Researcher: The target is a putative acyl carrier protein from Frankia: MTTDADILRQITEIVARELAVPAESLAADTDLRAIEGADSVRLLRVVARVEQTWDVELDDEDVFTVSSVSELAAVVGTALQVKAA

The starting design is a nanobody: EVKLVESGGGLVQPGGSLRLSCAASGGTGSVLLAGWYRQTPGKQRDLVADIWGSGIINYGDSVKGRFTISRDNTKNTVYLQMNSLKPEDTAVYYCARLYRVYDGGRSVYLEYWGQGTQVTVSS

A model of the two together, with the target as the first chain:
């Protein structure tokens, strides 16, 4: 069973791991590109882990534009709804 | 399989210029990101410049205004023009490419790095 809160929590953990920052330092609206040590390669690693975790494929436009944990969680939630339909 | 070959490094005087090239061979798929990173001994690899498939370009703060990334899709090559070089720019420069490809009916992200080219800025 997957909920929006569970998705947000898991994405926060993925981001923390891939960007090597404490999970408690991340808010849902934290700008991922403004985090110290973040770069486009590490952000794409986050996206790859997210797609693997929920077995979804995010649109290129979403990948290019997402900038926060909450935005990524929303995109994942939408992708899961489409997949379940 | 993608193979990345960097060239164009070398020794240059402060204030000089170099142009790095990163030619890719093999592999197909959507190129999500191409870029240049650099590393000095004992330090983490730092962003120099990257270009997304969308055309969005980012530069590291220390190189803005001095370095320009570009690409030539007909040659499958990404370039880094480095002007006004400083001793602090001395590092091994790596090119990277990230692709989205389909393998076994699902998309995956593949990350390729070159072997690096030395840039030394010293009088």
């Amino acid at each position: 069973m997957t909920t929006d809160a569970d998705i947000l929590r898991q994405i926060t953990e993925i981001v923390a791991r891939e960007l090597a920052v404490p999970a408690e330092s991340l808010a849902a609206d934290t700008d991922l590109r403004a985090i110290e040590g973040a770069d486009s390669v590490r952000l794409l690693r986050v996206v790859a882990r997210v797609e693997q975790t929920w077995d979804v494929e995010l649109d290129d436009e979403d990948v290019f534009t997402v900038s926060s944990v909450s935005e990524l969680a929303a995109v994942v939630g939408t992708a899961l709804q489409v997949k379940a339909a | 399989e993608v193979k990345l070959v960097e060239s164009g490094g070398g020794l240059v005087q402060p204030g000089g210029s170099l142009r790095l090239s990163c030619a890719a061979s093999g592999g197909t798929g959507s190129v999500l990101l191409a870029g240049w990173y650099r590393q000095t001994p004992g330090k983490q690899r730092d962003l120099v410049a990257d270009i997304w498939g969308s055309g969005i370009i980012n530069y590291g703060d220390s190189v803005k205004g001095r370095f320009t990334i570009s690409r030539d899709n007909t040659k499958n090559t990404v370039y880094l023009q480095m002007n006004s070089l400083k001793p602090e720019d001395t590092a091994v420069y790596y090119c990277a490419r990230l692709y989205r490809v389909y393998d076994g009916g699902r998309s995956v992200y593949l990350e390729y790095w070159g072997q690096g080219t030395q840039v030394t800025v010293s009088s």

How does it sit?

Modeller: It lies against a mostly helical surface. Numbering each chain sequentially, without an antibody scheme, binder Leu32, Leu33, Trp52 and Leu98 cover a patch formed by target Val41, Leu44 and Phe64, with framework Tyr37 and Trp113 also touching Val41. The binder's CDR3 loop reaches target Arg45 and an acidic region including Glu51, Glu57 and Asp60. Every structure and binding effect we discuss is computed rather than measured.

Researcher: Is the S54N variant, in CDR2, predicted to be a stronger binder?

Modeller: Yes, stronger in the prediction. Serine and asparagine both rest against target Phe64, so the contacts don't explain the gain. This variant becomes the parent, the best design so far, against which edits are judged.

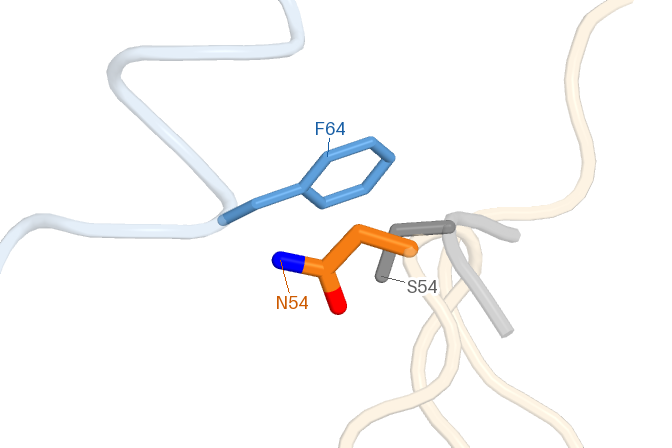
The S54N edit beside target Phe64, with the old side chain gray, the new one orange and the target's residues blue. Here and below, any dashes link polar atoms that lie close in one sampled model; the discussion ignores those that don't recur across predictions.

Researcher: Does N54M reduce the binder's predicted affinity for the target?

Modeller: Yes, it reduces it sharply. Asparagine lies against target Phe64, whereas the methionine variant cannot be placed reliably. A longer, nonpolar side chain may fit poorly here, though that is tentative. Binder Asn54 stays.

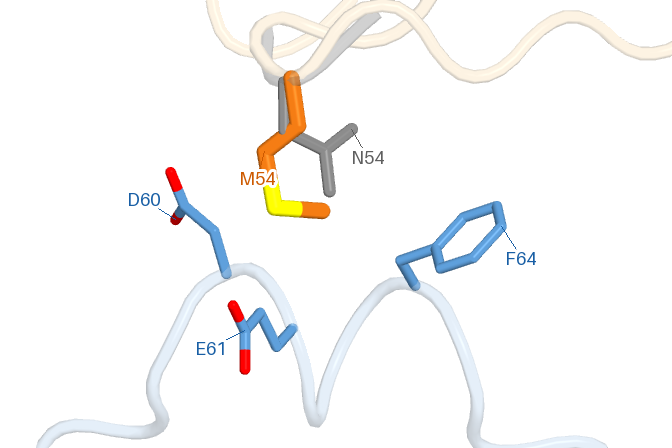
N54M, with the old binder laid onto the new pose, and target Asp60, Glu61 and Phe64.

Researcher: Predict the direction in which L98V, in CDR3, shifts affinity.

Modeller: Upward; affinity likely rises. Leucine touches target Val41 and Leu44. Valine keeps only Leu44, while binder Glu111 now meets target Val41. The smaller hydrophobic side chain may let its neighbours settle more comfortably against the helix. L98V is carried forward.

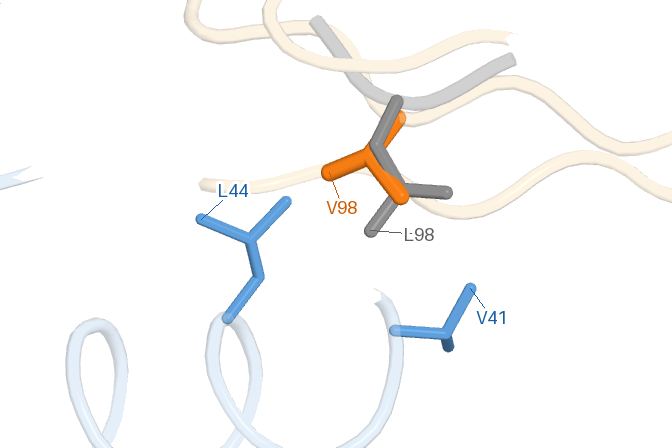
L98V with target Val41 and Leu44.

Researcher: Is the D50Y variant, in CDR2, expected to bind more strongly?

Modeller: No, it's predicted to be far weaker. Aspartate hydrogen-bonds to target Ser40, while tyrosine merely presses against it. Binder Tyr37 picks up a hydrogen bond to that serine, and binder Ser107 loses contact with target Glu57. A bulky ring seems a poor substitute for a compact polar partner.

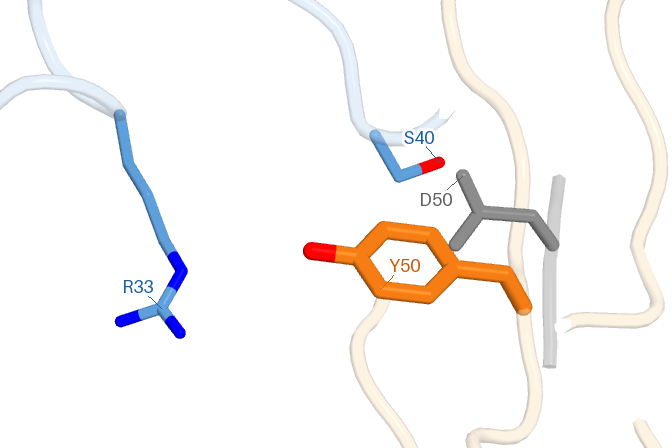
D50Y with target Arg33 and Ser40.

Researcher: Does R100A, in CDR3, lower the modelled affinity?

Modeller: Yes, by a large margin. Arginine forms salt bridges with target Glu51 and Asp60 and a hydrogen bond to the backbone of target Leu58. Alanine has neither the reach nor the charge, and makes no lasting contact. Binder Tyr109 also loses its hold on target Glu51, and new packing elsewhere apparently cannot compensate.

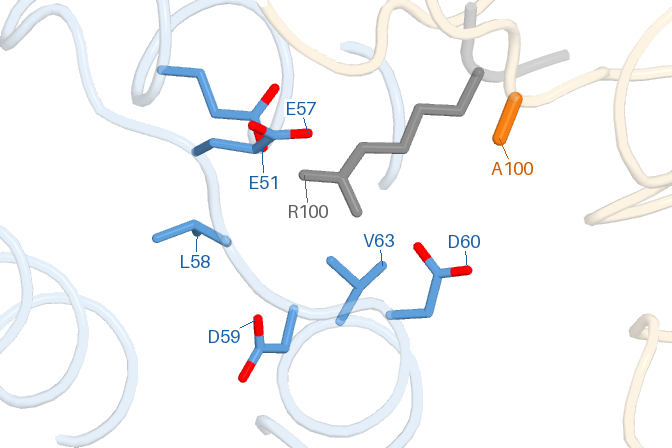
R100A with target residues including Glu51, Leu58 and Asp60.

Researcher: Which way is N58T, in CDR2, predicted to shift affinity?

Modeller: Neither way; affinity is likely about unchanged. Asparagine only grazes target Ser40, and threonine finds no consistent partner, so there seems little to lose. The parent keeps Asn58.

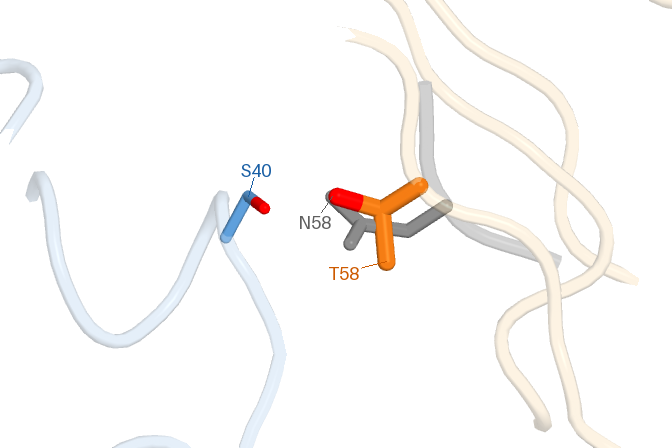
N58T with target Ser40.

Researcher: Is the N54L variant a stronger binder in the predictions?

Modeller: No, it comes out weaker. Leucine sits against target Phe64 just as asparagine does, so that contact doesn't explain the drop. Elsewhere, binder Glu111 loses its packing against target Arg45. Placing a greasy side chain beside an aromatic ring does not automatically help.

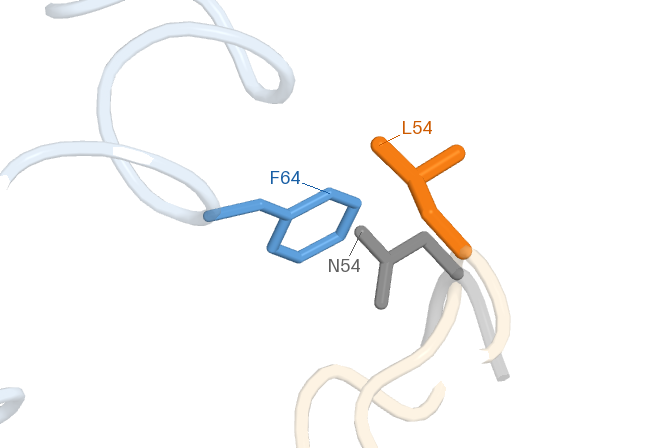
N54L with target Phe64.

Researcher: Does D50L reduce the computed affinity?

Modeller: Yes, it reduces it. Leucine is branched like aspartate, but its side chain cannot hydrogen-bond to target Ser40 and only brushes it. Packing between binder Glu111 and target Arg45 also goes. Both leucine and tyrosine give up this position's hydrogen bond, which suggests that it matters.

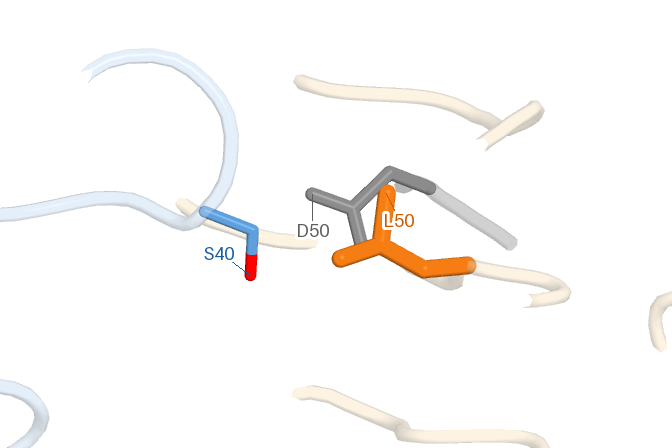
D50L with target Ser40.

Researcher: Predict how G53E, in CDR2, moves affinity.

Modeller: In neither direction; it likely stays much the same. Glycine hardly reaches target Phe64. Glutamate packs against the ring but brings a negative charge near target Asp60, and several CDR3 contacts shift. Added packing and charge repulsion may cancel. The parent keeps Gly53.

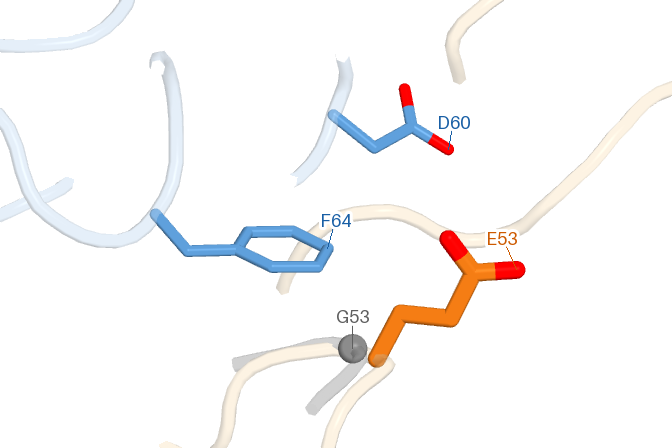
G53E with target Asp60 and Phe64.

Researcher: Is the R100Y variant predicted to bind more tightly?

Modeller: No, the prediction is far weaker binding. Arginine bridges target Glu51 and Asp60, but with tyrosine no trustworthy pose emerges, so its contacts are unknown. Taken with alanine, this suggests that bulk cannot replace a long, positively charged side chain.

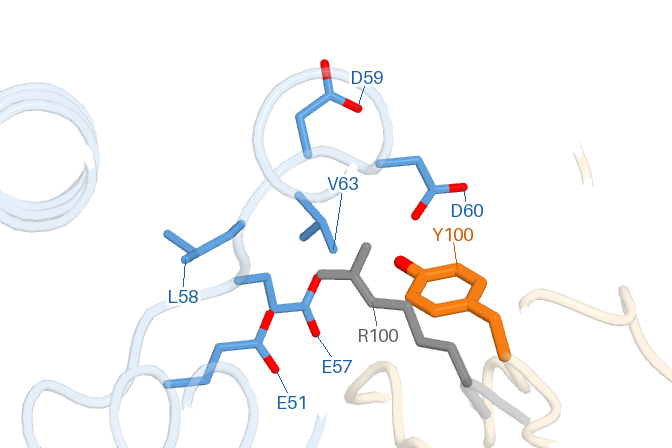
R100Y with target residues including Glu51, Leu58 and Asp60.

Researcher: Does R106W, in CDR3, reduce the expected affinity?

Modeller: Yes, it lowers it. Arginine makes a salt bridge with Asp55 in a target loop, while tryptophan makes no stable contact. The lost charge pair is the likely cost, though binder Ser107 also slips off target Glu57.

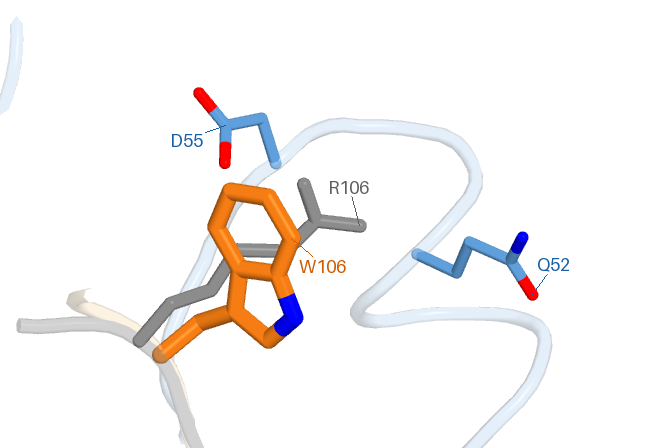
R106W with target Gln52 and Asp55.

Researcher: In which direction should E111S, also in CDR3, shift affinity?

Modeller: Downward; predicted affinity drops. Glutamate lies against target Val41 and Arg45 and forms a salt bridge with the latter. Serine, short and neutral, holds neither. This part of the target appears to prefer an acidic partner long enough to reach it.

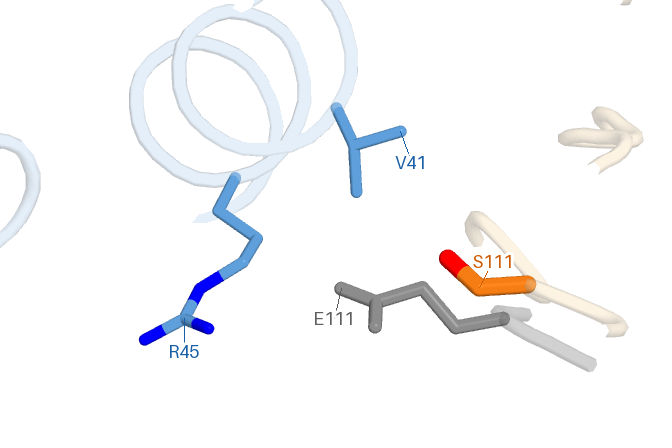
E111S with target Val41 and Arg45.

Researcher: Is the I56T variant, in CDR2, modelled as a stronger binder?

Modeller: No, it's expected to bind about as well. Neither isoleucine nor threonine engages the target consistently, which probably explains the tolerance. Binder Glu111 loses packing against target Arg45 without evident cost. The parent stays as it is.

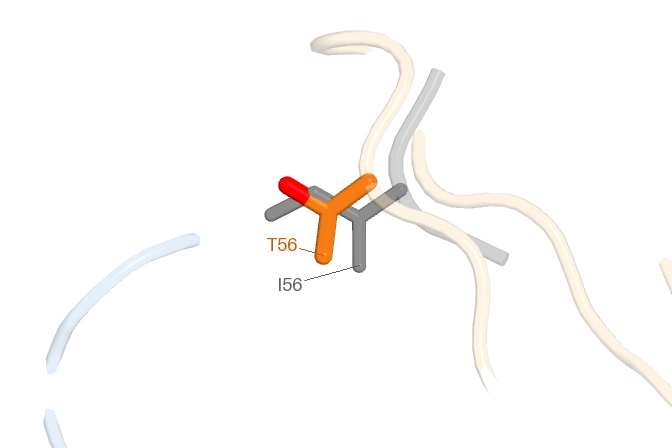
I56T, with no target residue close enough to be drawn.

Researcher: Does Y109I, in CDR3, reduce the predicted affinity?

Modeller: No, it raises it. Tyrosine lies against target Val47, Ala48 and Glu51 and hydrogen-bonds to that glutamate. Isoleucine keeps only Val47 and Ala48, a nonpolar spot that may suit a compact aliphatic side chain. Neighbours adjust too, and may contribute: binder Ser107 switches its hydrogen bond from target Glu51 to Glu57, and binder Arg100 gains packing against target Glu57. Y109I joins S54N and L98V in the parent.

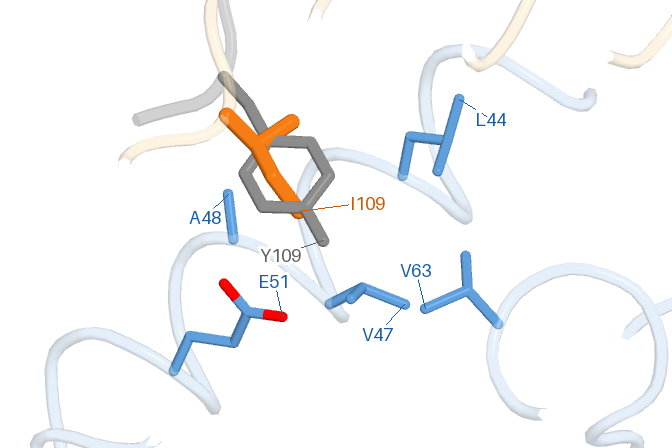
Y109I with target residues including Val47, Ala48 and Glu51.

Researcher: Predict the direction in which S107R, in the same loop, shifts affinity.

Modeller: Neither; affinity likely holds about level. Serine's hydrogen bond to target Glu57 gives way to a salt bridge and packing from arginine, but binder Tyr102 loses its own hydrogen bond to that glutamate. It looks like an even trade, and the parent keeps Ser107.

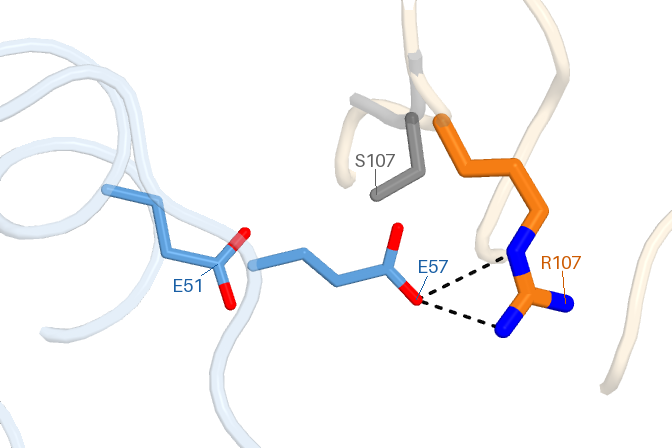
S107R with target Glu51 and Glu57.

Researcher: Is the N54S variant, which restores the starting residue, predicted to be stronger?

Modeller: No, it's predicted to bind about as well. Both side chains touch target Phe64. Asparagine's earlier advantage is not apparent in a parent carrying Val98 and Ile109, so it may depend on context, though the contacts don't show how. Binder Asn54 is retained.

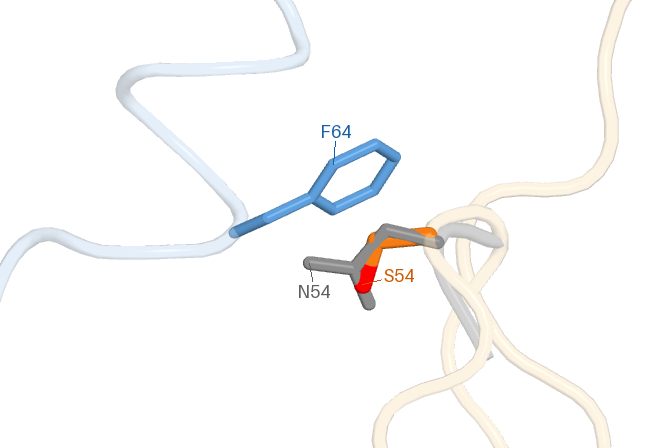
N54S with target Phe64.

Researcher: On this parent, does N54L reduce the modelled affinity?

Modeller: Yes, it reduces it here too. Asparagine rests on target Phe64, whereas leucine only skims that ring and target Glu61. Alongside the methionine and serine variants, this points to a preference for small polar side chains.

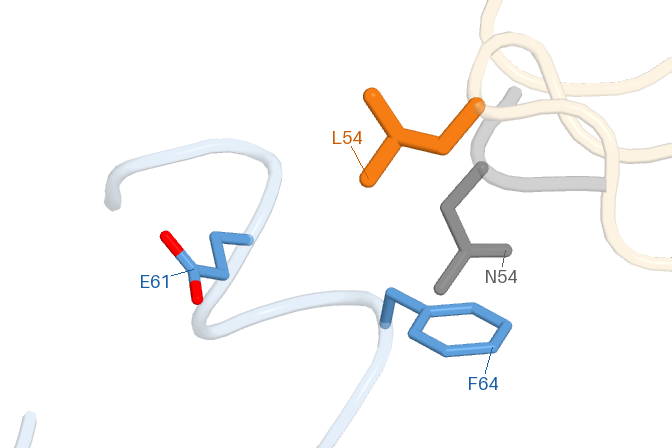
N54L with target Glu61 and Phe64.

Researcher: Which way is I109T expected to move affinity?

Modeller: Downward; predicted affinity falls steeply. Isoleucine packs against target Val47 and Ala48, while threonine makes only glancing contact with target Ala48 and Glu51. Binder Arg100 loses its packing against target Glu57, and binder Tyr102 its hydrogen bond there. Threonine shares isoleucine's branching but is probably too small and polar to cover this spot.

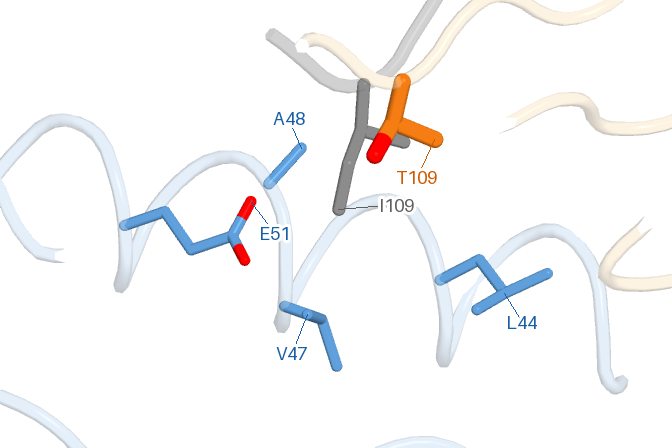
I109T with target Leu44, Val47, Ala48 and Glu51.

Researcher: Is the Y102H variant, in CDR3, computed to be a stronger binder?

Modeller: No, it's expected to bind about equally. Like tyrosine, histidine both leans on target Glu57 and hydrogen-bonds to it, so either polar ring seems able to fill the role. The parent keeps Tyr102.

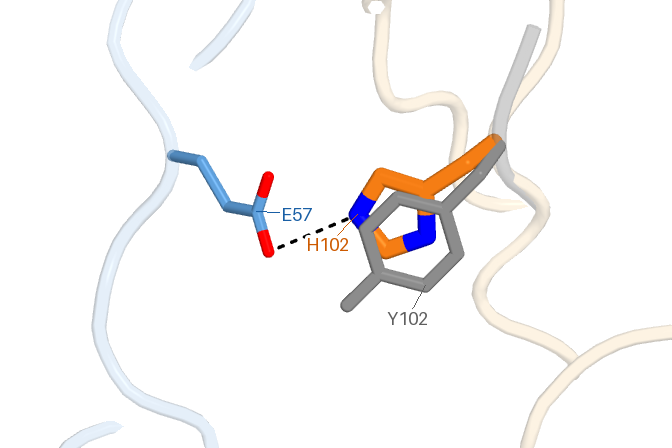
Y102H with target Glu57.

Researcher: Which design is best overall?

Modeller: The one carrying S54N, L98V and Y109I. It is predicted to bind far better than the start, with moderate confidence in the modelled interface.

Its sequence is: EVKLVESGGGLVQPGGSLRLSCAASGGTGSVLLAGWYRQTPGKQRDLVADIWGNGIINYGDSVKGRFTISRDNTKNTVYLQMNSLKPEDTAVYYCARVYRVYDGGRSVILEYWGQGTQVTVSS

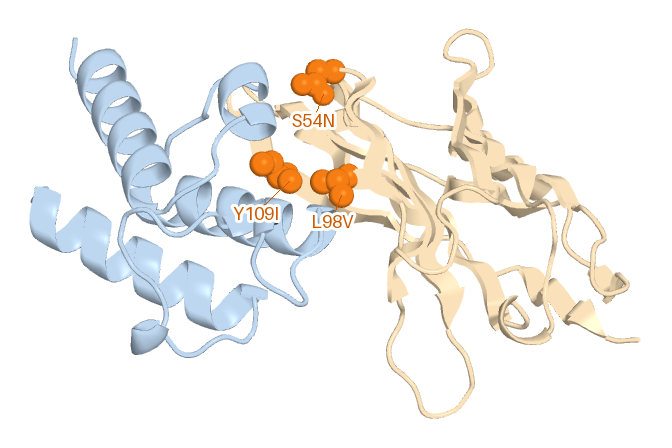
The whole final complex, with the target pale blue, the binder pale orange and the side chains that differ from the start as orange spheres.

Researcher: What does this target want from a binder?

Modeller: The predictions favor well-fitted hydrophobic packing flanked by matched charges. Binder Leu32, Leu33, Tyr37, Trp52 and Trp113 cover the surface around target Val41, Leu44 and Phe64, although no variant tests them. Compact aliphatic side chains do best at binder positions 98 and 109: valine against target Leu44, and isoleucine against target Val47 and Ala48.

Among the charged contacts, they favor binder Arg100 most clearly, spanning target Glu51 and Asp60. They also favor binder Arg106 opposite target Asp55, binder Glu111 opposite target Arg45, and binder Asp50 as a hydrogen-bond partner for target Ser40. Binder position 54 does best small and polar, as asparagine or serine. Positions 53, 56, 58, 102 and 107 tolerate the replacement tried at each, without gain.

The changes to avoid, on these predictions, are removing those salt bridges, putting leucine or tyrosine at binder position 50, putting leucine or methionine at 54, and shrinking 109 to a small polar residue.